A glutamate flanked by two binder arginines marks one edge of this site on a DJ-1/PfpI family protein from an Acholeplasmataceae bacterium. A 66-residue minibinder lays its first and third helices across the neighboring surface. Every structure and binding outcome here is computed, and none is measured.

Target sequence: MKGLLLVTNNVEDGEALLTRDLLLRAGLKIDLVSLSRSKKLKTSHGLTFEADYKLEEIDAYSYDFLVIPGGGYVFDLMAEEPPKTMLKIGTIAINFYNSDKLIAAICAGPMLLNEVGILKNKKYTCFPGCETNIDGIHYGDKSVVVDDNIITGRSVAAVVDFSYEIVKHLKGEKAAKDLLKNIVFE

Starting binder: MSEEKREKRRELIQIAAEVVSAKAEGKINDEEFIKLLEEVAPYASPEQAEEIREAVEELLGGAEEQ

The predicted pose of the binder on its target:
Amino acid sequence: MKGLLLVTNNVEDGEALLTRDLLLRAGLKIDLVSLSRSKKLKTSHGLTFEADYKLEEIDAYSYDFLVIPGGGYVFDLMAEEPPKTMLKIGTIAINFYNSDKLIAAICAGPMLLNEVGILKNKKYTCFPGCETNIDGIHYGDKSVVVDDNIITGRSVAAVVDFSYEIVKHLKGEKAAKDLLKNIVFE
Amino acid sequence: MSEEKREKRRELIQIAAEVVSAKAEGKINDEEFIKLLEEVAPYASPEQAEEIREAVEELLGGAEEQ
């Protein structure tokens, strides 16, 4: 199974990179796919890294699951006029939703799902304060929330729990527990 | 951005995203696709609509080549 992990400038370091690390450890395939014209990107906290592909270089719909990290870029997209990048993300998210594929979004990332109505009547969590702009059933005291094929994480501190639920959904509980053991979680 | 402007922007994104997803899945033909995109015109300026079409073509062109 192969994951589409969306990245761009101002993405949250840990939510993108640690999630990728943990999912790779669990035996999943992950591509970092840039929403920018460049694969060379800078994280919210200033780390320069290179994505595996640009969005135009891949078939987004051939992937088995979608991962949307948070970061300041979410607010940049909310202000973008015309909403060119947001339309690309929203179209991909709707396609995955309608195909019953897993969508995982963390921190401010759930706001992007809200832009296409995916969270309506769904249980979710997000970065504190983001819920005021989201039409869904908010669980602010939960690190991670699972509702059918939608997994949401609260913030960077939730990345281990978030990755656990992704692995559990895709490969089962044994694989998810093996991940925690392999990273010496306890 | 005002709350009213933000809501109309969200409506544009939702409608356009559903239309593009349906086109990518083969559920609608080119004529239906164009007609449905024209339904978003009240929410966007001509320049915005053209840039949205360009972004959509990148997604569909990439999908077809893969």
């Amino acid at each position: 199974m192969k994951g589409l992990l969306l990245v761009t400038n101002n993405v949250e370091d840990g939510e993108a990179l640690l999630t990728r690390d943990l999912l790779l450890r669990a035996g999943l395939k992950i591509d970092l796919v840039s929403l920018s014209r460049s694969k060379k990107l800078k994280t919210s906290h200033g780390l320069t890294f290179e994505a595996d592909y640009k969005l135009e270089e891949i078939d987004a719909y051939s992937y088995d699951f979608l991962v949307i990290p948070g970061g300041g870029y979410v607010f940049d997209l909310m202000a973008e006029e015309p909403p060119k990048t947001m339309l690309k993300i929203g179209t991909i998210a709707i396609n995955f939703y309608n195909s019953d594929k897993l969508i995982a979004a963390i921190c401010a990332g759930p706001m992007l799902l809200n832009e296409v109505g995916i969270l309506k009547n769904k249980k979710y969590t997000c970065f504190p304060g983001c819920e005021t702009n989201i039409d869904g059933i908010h669980y602010g005291d939960k690190s991670v929330v699972v509702d059918d094929n939608i997994i949401t994480g609260r913030s960077v501190a939730a990345v281990v729990d978030f990755s656990y639920e992704i692995v559990k959904h895709l490969k089962g509980e044994k694989a998810a527990k093996d991940l925690l053991k392999n990273i010496v979680f306890e | 951005m005002s709350e009213e402007k933000r809501e109309k922007r969200r409506e544009l994104i939702q409608i356009a995203a559903e239309v593009v997803s349906a086109k990518a899945e083969g559920k609608i033909n080119d004529e239906e696709f164009i007609k449905l995109l024209e339904e978003v015109a009240p929410y966007a300026s001509p320049e915005q609509a053209e840039e949205i079409r360009e972004a959509v073509e990148e997604l569909l062109g990439g999908a077809e080549e893969q």

Mutations always belong to the binder. Each variant is built on the current lead, initially the starting binder.

## Arg10Met and Glu58Lys

Arg10 forms a salt bridge with target Glu115, and Glu58 with target Lys88. Is it true that Arg10Met with Glu58Lys would impair recognition?

Yes, predicted recognition suffers, and no reliable pose emerges. Removing one charge and reversing the other probably costs both bridges.

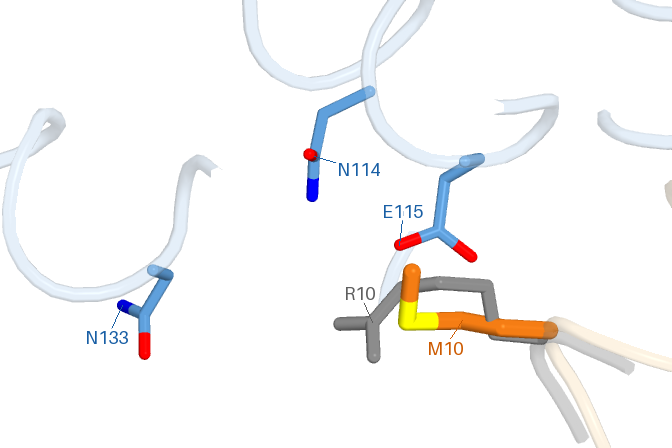
Arg10Met near target Glu115, with the old side chain gray, the new one orange and target residues blue. In every panel, a dashed line is a polar contact in that particular model; the text follows the consensus of the predictions, so the two can differ.

## Glu25Lys and Gln48Asn

Glu25 hydrogen-bonds to target Asn95, while Gln48 rests on target Pro82. Are Glu25Lys and Gln48Asn worth keeping?

No, predicted binding declines, and the binder's placement becomes uncertain. Lysine cannot accept a hydrogen bond as glutamate does, and asparagine has less reach than glutamine; either could matter.

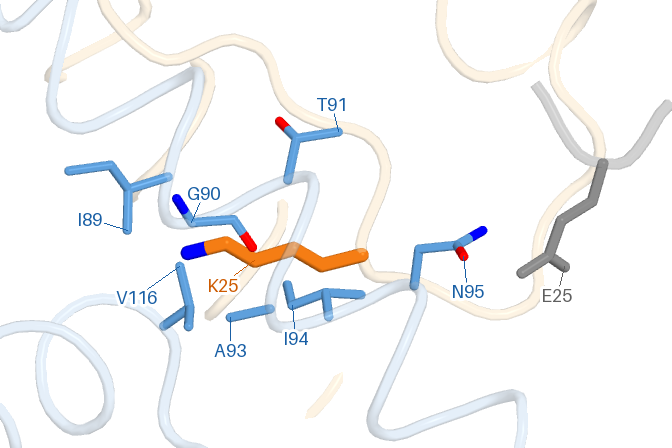
Glu25Lys overlaid on the lead's pose, near target Ile94 and Asn95.

## Leu59Ala and Gly62Glu

Leu59 nestles among target Leu55, Lys88 and Thr91, while Gly62, in a loop, grazes target Ile58 and Asp59. Do Leu59Ala and Gly62Glu strengthen or weaken the complex?

They weaken it in the prediction, leaving no dependable pose. Alanine probably underfills leucine's space, and the glutamate may repel target Asp59.

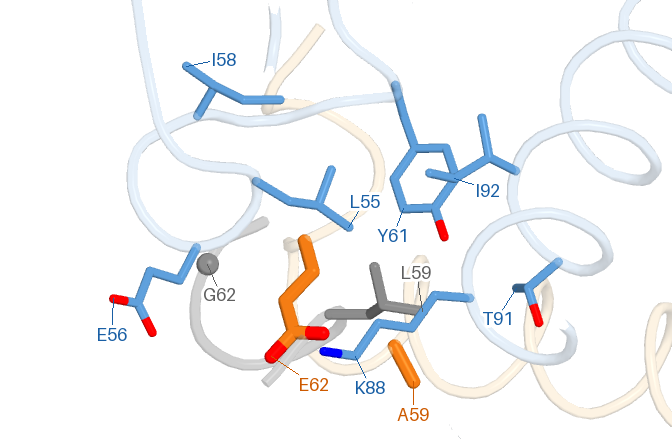
Leu59Ala and Gly62Glu overlaid on the lead's pose, near target Leu55, Lys88 and Thr91.

## Glu51Ser, Val56Ala, Glu64Asp and Glu65Leu

Glu51 touches target Pro82, Val56 brushes target Leu87, and the two tail glutamates make no lasting contact. What do Glu51Ser, Val56Ala, Glu64Asp and Glu65Leu do to affinity?

They raise predicted affinity greatly, making this the current lead. Of the four new residues, only Ser51 steadily touches the target, at Lys84. Binder Ser21 gains a hydrogen bond to the target's Asn95 backbone, and binder Glu47 and Glu58 reach target Pro82 and Leu55, respectively, though a few other contacts disappear. Smaller side chains may let helix 3 settle better, but no single mutation can take the credit.

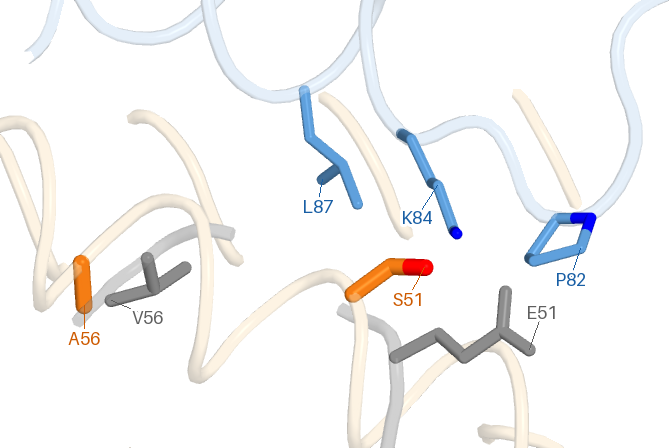
Glu51Ser and Val56Ala with target Pro82, Lys84 and Leu87.

## Glu18Met, Val20His, Glu47Leu and Glu54Trp

Glu18 touches target Ile94 and hydrogen-bonds to its Asn98. Val20 meets target Thr91, Glu47 meets target Pro82, and Glu54 skims target Lys84. Do Glu18Met, Val20His, Glu47Leu and Glu54Trp make a stronger binder?

No, it is predicted to be far weaker, with no settled placement. Methionine gives up the carboxylate that accepts the hydrogen bond, and histidine may crowd valine's spot.

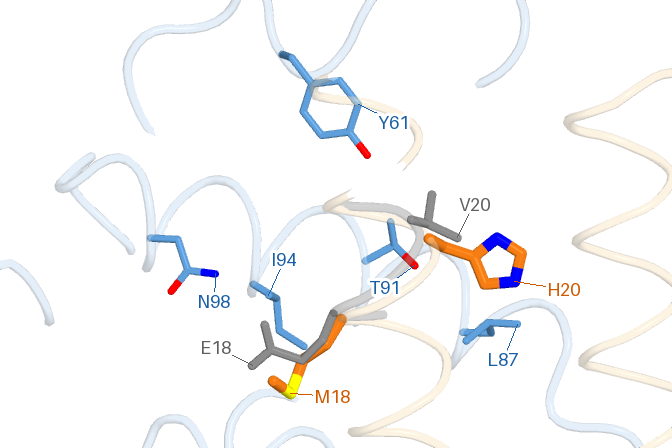
Val20His and Glu18Met with target Thr91, Ile94 and Asn98.

## Ala24Tyr and Glu54Ile

Ala24 lies against target Tyr61, and Glu54 just reaches target Lys84. Ala24Tyr with Glu54Ile would impair recognition: true?

True, modelled recognition declines. Tyr24 retains the Tyr61 contact and hydrogen-bonds to target Asp59, while Ile54 has no steady partner. Binder Ser21 and Glu58, however, lose their hydrogen bonds to the target backbone, so the local gain may come at a greater cost elsewhere.

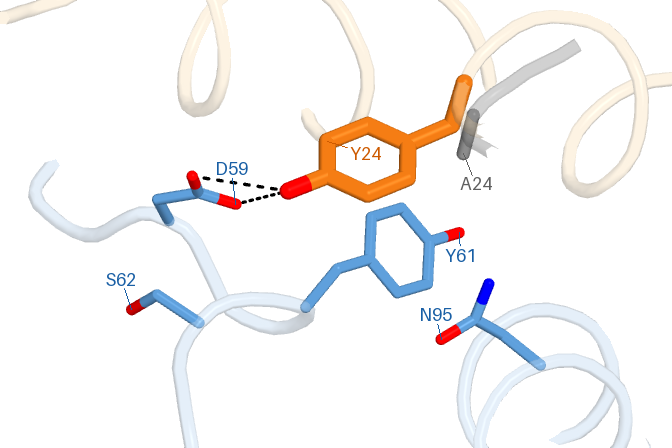
Ala24Tyr with target Asp59 and Tyr61.

## Arg9Leu, Ser51Gln, Ala55Leu and Leu59Tyr

Arg9 hydrogen-bonds to the target backbone at Leu77 and Glu80 and pairs with its Glu81 and Glu115. Ser51 touches target Lys84, Ala55 touches target Leu87, and Leu59 sits among target Leu55, Tyr61, Lys88, Thr91 and Ile92. Would Arg9Leu, Ser51Gln, Ala55Leu and Leu59Tyr be worth adopting?

No, computed binding falls sharply. The binder takes a different pose in which none of the four holds a contact. Leucine cannot replace arginine's polar network, and extra bulk may push helix 3 away.

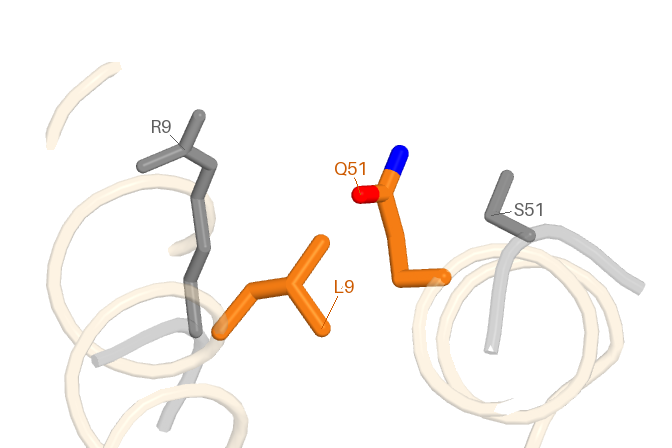
Arg9Leu and Ser51Gln, with the lead overlaid on the variant's pose.

## Gln14Glu and Ala16Gly

Gln14 leans on target Val116, and Ala16 lightly touches target Leu87. Is the complex stronger or weaker with Gln14Glu and Ala16Gly?

It is predicted to be much weaker. Both contacts survive, so they do not explain the drop. Farther along, binder Glu18 loses target Ile94, and binder Ser21 loses target Asn95. Glycine may loosen the helix, or a charge may sit poorly against valine.

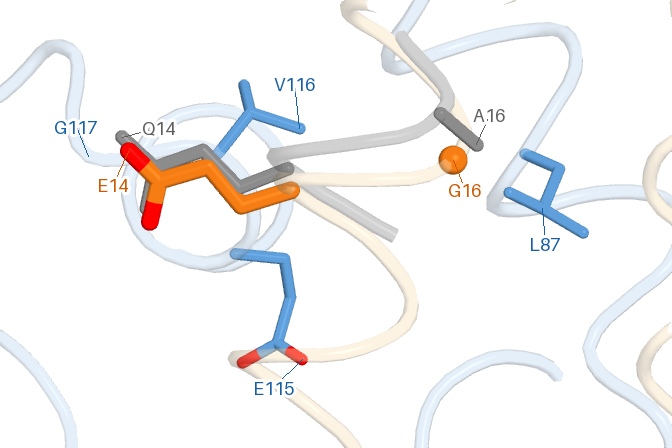
Gln14Glu and Ala16Gly with target Leu87, Glu115 and Val116.

## Gln14Tyr, Gln48Arg, Ser51Asp and Glu58Asp

Gln14 and Ser51 touch target Val116 and Lys84, respectively, and Gln48 hydrogen-bonds to target Glu81. Glu58 pairs with target Lys88 and bonds to its Glu56 backbone. How does affinity respond to Gln14Tyr, Gln48Arg, Ser51Asp and Glu58Asp?

Predicted affinity drops steeply, and the pose is unresolved. Asp58 may be too short to reach both partners, though any of the four could contribute.

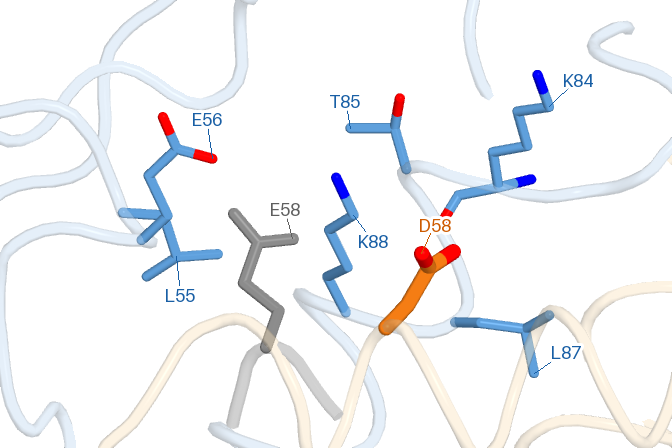
Glu58Asp overlaid on the lead's pose, near target Glu56 and Lys88.

## Arg9Asn, Val20Tyr, Ser21Glu and Leu59Phe

Arg9 holds its polar network, Val20 and Leu59 share target Thr91, and Ser21 bonds to the target's Asn95 backbone. Does a variant with Arg9Asn, Val20Tyr, Ser21Glu and Leu59Phe bind more tightly?

No, it is expected to bind far more weakly, and it cannot be placed reliably. Asparagine lacks arginine's charge and length, and two new rings may crowd the interface.

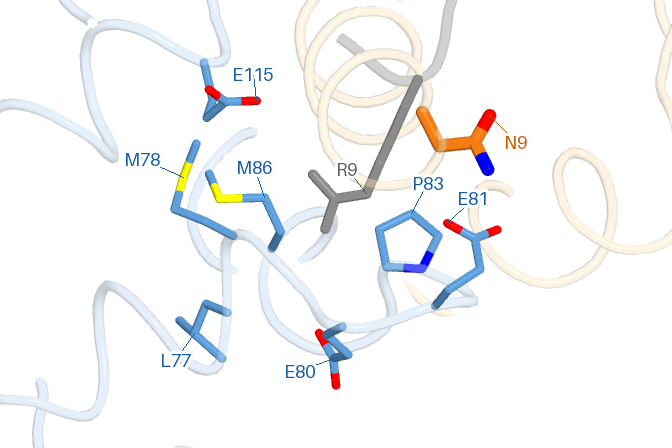
Arg9Asn overlaid on the lead's pose, near target Leu77, Glu80, Glu81 and Glu115.

## Arg10Glu, Ala17Trp, Ser21Asp and Glu25Ile

Arg10 pairs with target Glu115, Ala17 sits on target Thr91, and Ser21 bonds to target Asn95, which Glu25 only brushes. Is it true that Arg10Glu, Ala17Trp, Ser21Asp and Glu25Ile would harm recognition?

Yes, predicted recognition suffers badly, with no trustworthy pose. Glu10 probably repels target Glu115, and tryptophan may not fit where alanine does.

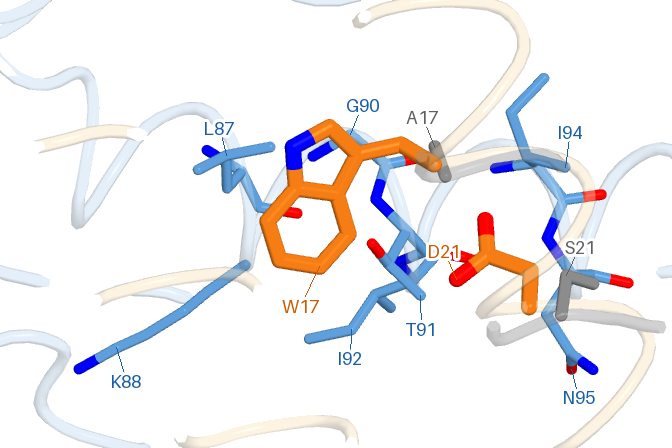
Ser21Asp and Ala17Trp overlaid on the lead's pose, near target Thr91, Ile94 and Asn95.

## Arg9Ser, Ile13Leu, Glu25Asn and Ile52Trp

Beside Arg9's network, Ile13 covers target Pro83, Met86 and Leu87. Ile52 also meets target Leu87, and Glu25 grazes target Asn95. Should Arg9Ser, Ile13Leu, Glu25Asn and Ile52Trp be kept?

No, modelled binding declines greatly, and the arrangement is uncertain. Serine is probably too short for arginine's partners, while tryptophan may overfill the hydrophobic center.

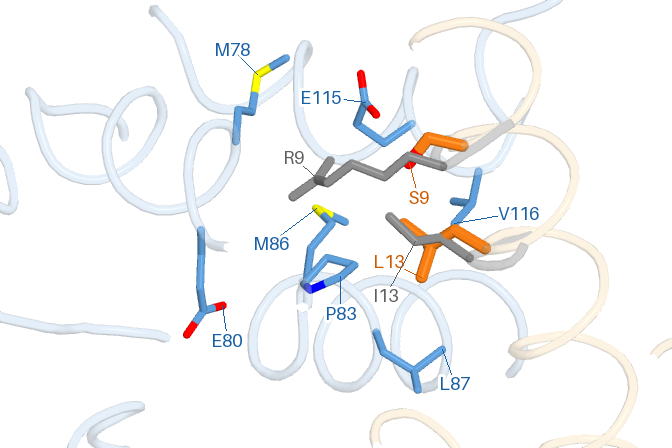
Arg9Ser and Ile13Leu with target Pro83, Met86, Leu87 and Glu115.

## Ser21Asn and Gln66His

Ser21 touches target Ile94 and bonds to its Asn95 backbone, while terminal Gln66 has no steady partner. Do Ser21Asn and Gln66His strengthen or weaken the complex?

They strengthen the predicted complex, and this becomes the current lead. Asn21 hydrogen-bonds to target Tyr61 and the Thr91 backbone. Binder Arg6 gains a bond to the target's Met78 backbone, although binder Glu18 and Glu58 lose some contacts. Since His66 remains unengaged, the longer reach of Asn21's amide is the likelier cause.

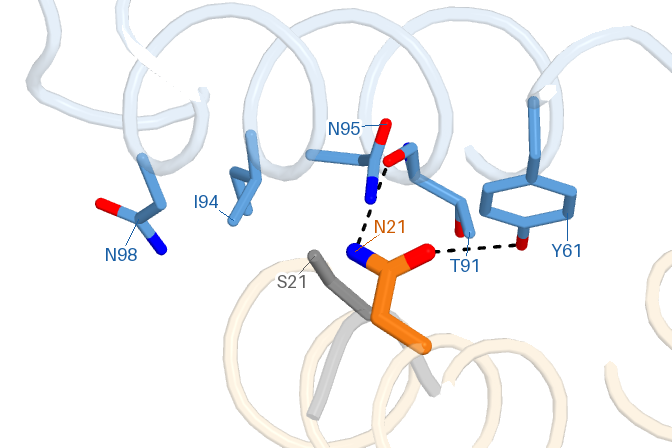
Ser21Asn with target Tyr61, Thr91 and Asn95.

## Ile13Phe and Leu59Thr

Ile13 covers target Pro83, Met86 and Leu87, and Leu59 fits against target Leu55, Thr91 and Ile92. What do Ile13Phe and Leu59Thr do to affinity?

They lower predicted affinity severely, and no convincing pose remains. Phenylalanine may be too bulky for the first patch, and threonine too small and polar for the second.

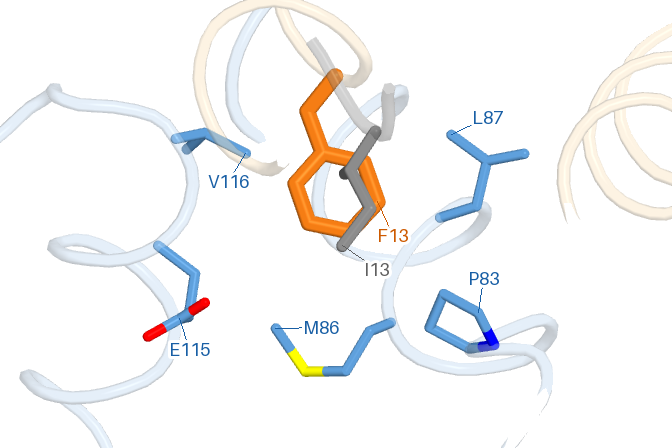
Ile13Phe with target Pro83, Met86 and Leu87.

## Val20Leu, Ile52Leu, Glu58Ser and Leu59Thr

Val20 meets target Thr91, Ile52 meets target Leu87, Glu58 pairs with target Lys88, and Leu59 occupies its hydrophobic patch. Do Val20Leu, Ile52Leu, Glu58Ser and Leu59Thr give a stronger binder?

No, computed binding is much weaker. Leu20 switches to target Leu87, which Leu52 only skims. Ser58 and Thr59 lose steady contact, and binder Asn21 trades its bond to target Tyr61 for one to Asn95. The shorter side chains probably release the end of helix 3.

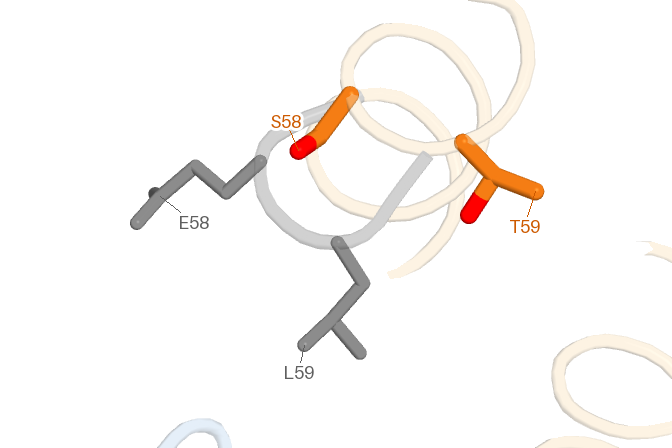
Leu59Thr and Glu58Ser, with the lead overlaid on the variant's pose.

## Arg6Met, Arg9Phe, Arg10Lys and Gln14Arg

Arg6 and Arg9 bond to the target backbone, Arg9 and Arg10 share target Glu115, and Gln14 touches target Val116. Arg6Met, Arg9Phe, Arg10Lys and Gln14Arg would impair recognition: true?

True, and the predicted loss is large. The pose shifts, all four positions disengage, and binder Asn21 loses its hydrogen bonds. Positive charges at 10 and 14 apparently cannot stand in for the original arginine cluster.

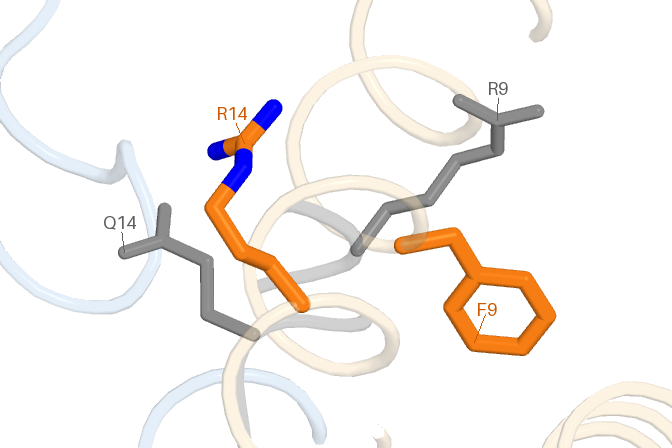
Arg9Phe and Gln14Arg, with the lead overlaid on the variant's pose.

## What the target wants

The best design carries Ser21Asn, Glu51Ser, Val56Ala, Glu64Asp, Glu65Leu and Gln66His. It is predicted to bind far better than the start, through a confidently modelled interface.

Final binder: MSEEKREKRRELIQIAAEVVNAKAEGKINDEEFIKLLEEVAPYASPEQAESIREAAEELLGGADLH

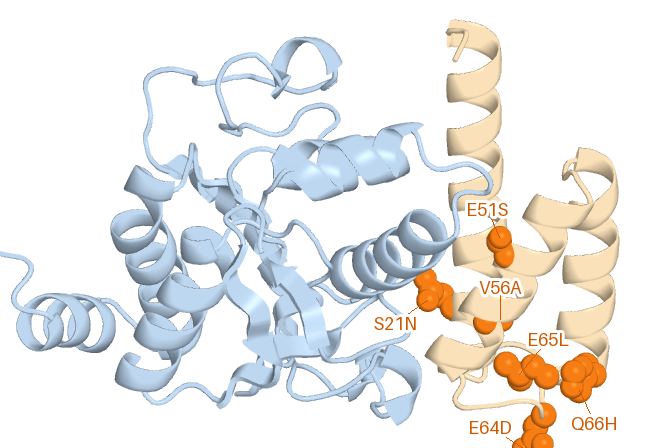
The final complex, with the target pale blue, the binder pale orange and side chains that differ from the start as orange spheres.

On binder helix 1, the predictions favor arginines at 6, 9 and 10, facing the target's Glu81, Glu115 and nearby backbone. They favor isoleucine at 13 against target Pro83, Met86 and Leu87, compact residues at 17 and 20 beside target Thr91, and asparagine at 21 to reach target Tyr61.

On helix 3, they favor small residues at 51 and 56, isoleucine at 52 on target Leu87, glutamate at 58 for target Lys88, and leucine at 59 against target Leu55 and Ile92.

Because every variant combines mutations, these individual preferences remain inferences. Taken together, the predictions argue against stripping the arginines, shortening residues 58 and 59, or forcing aromatic rings into closely packed positions.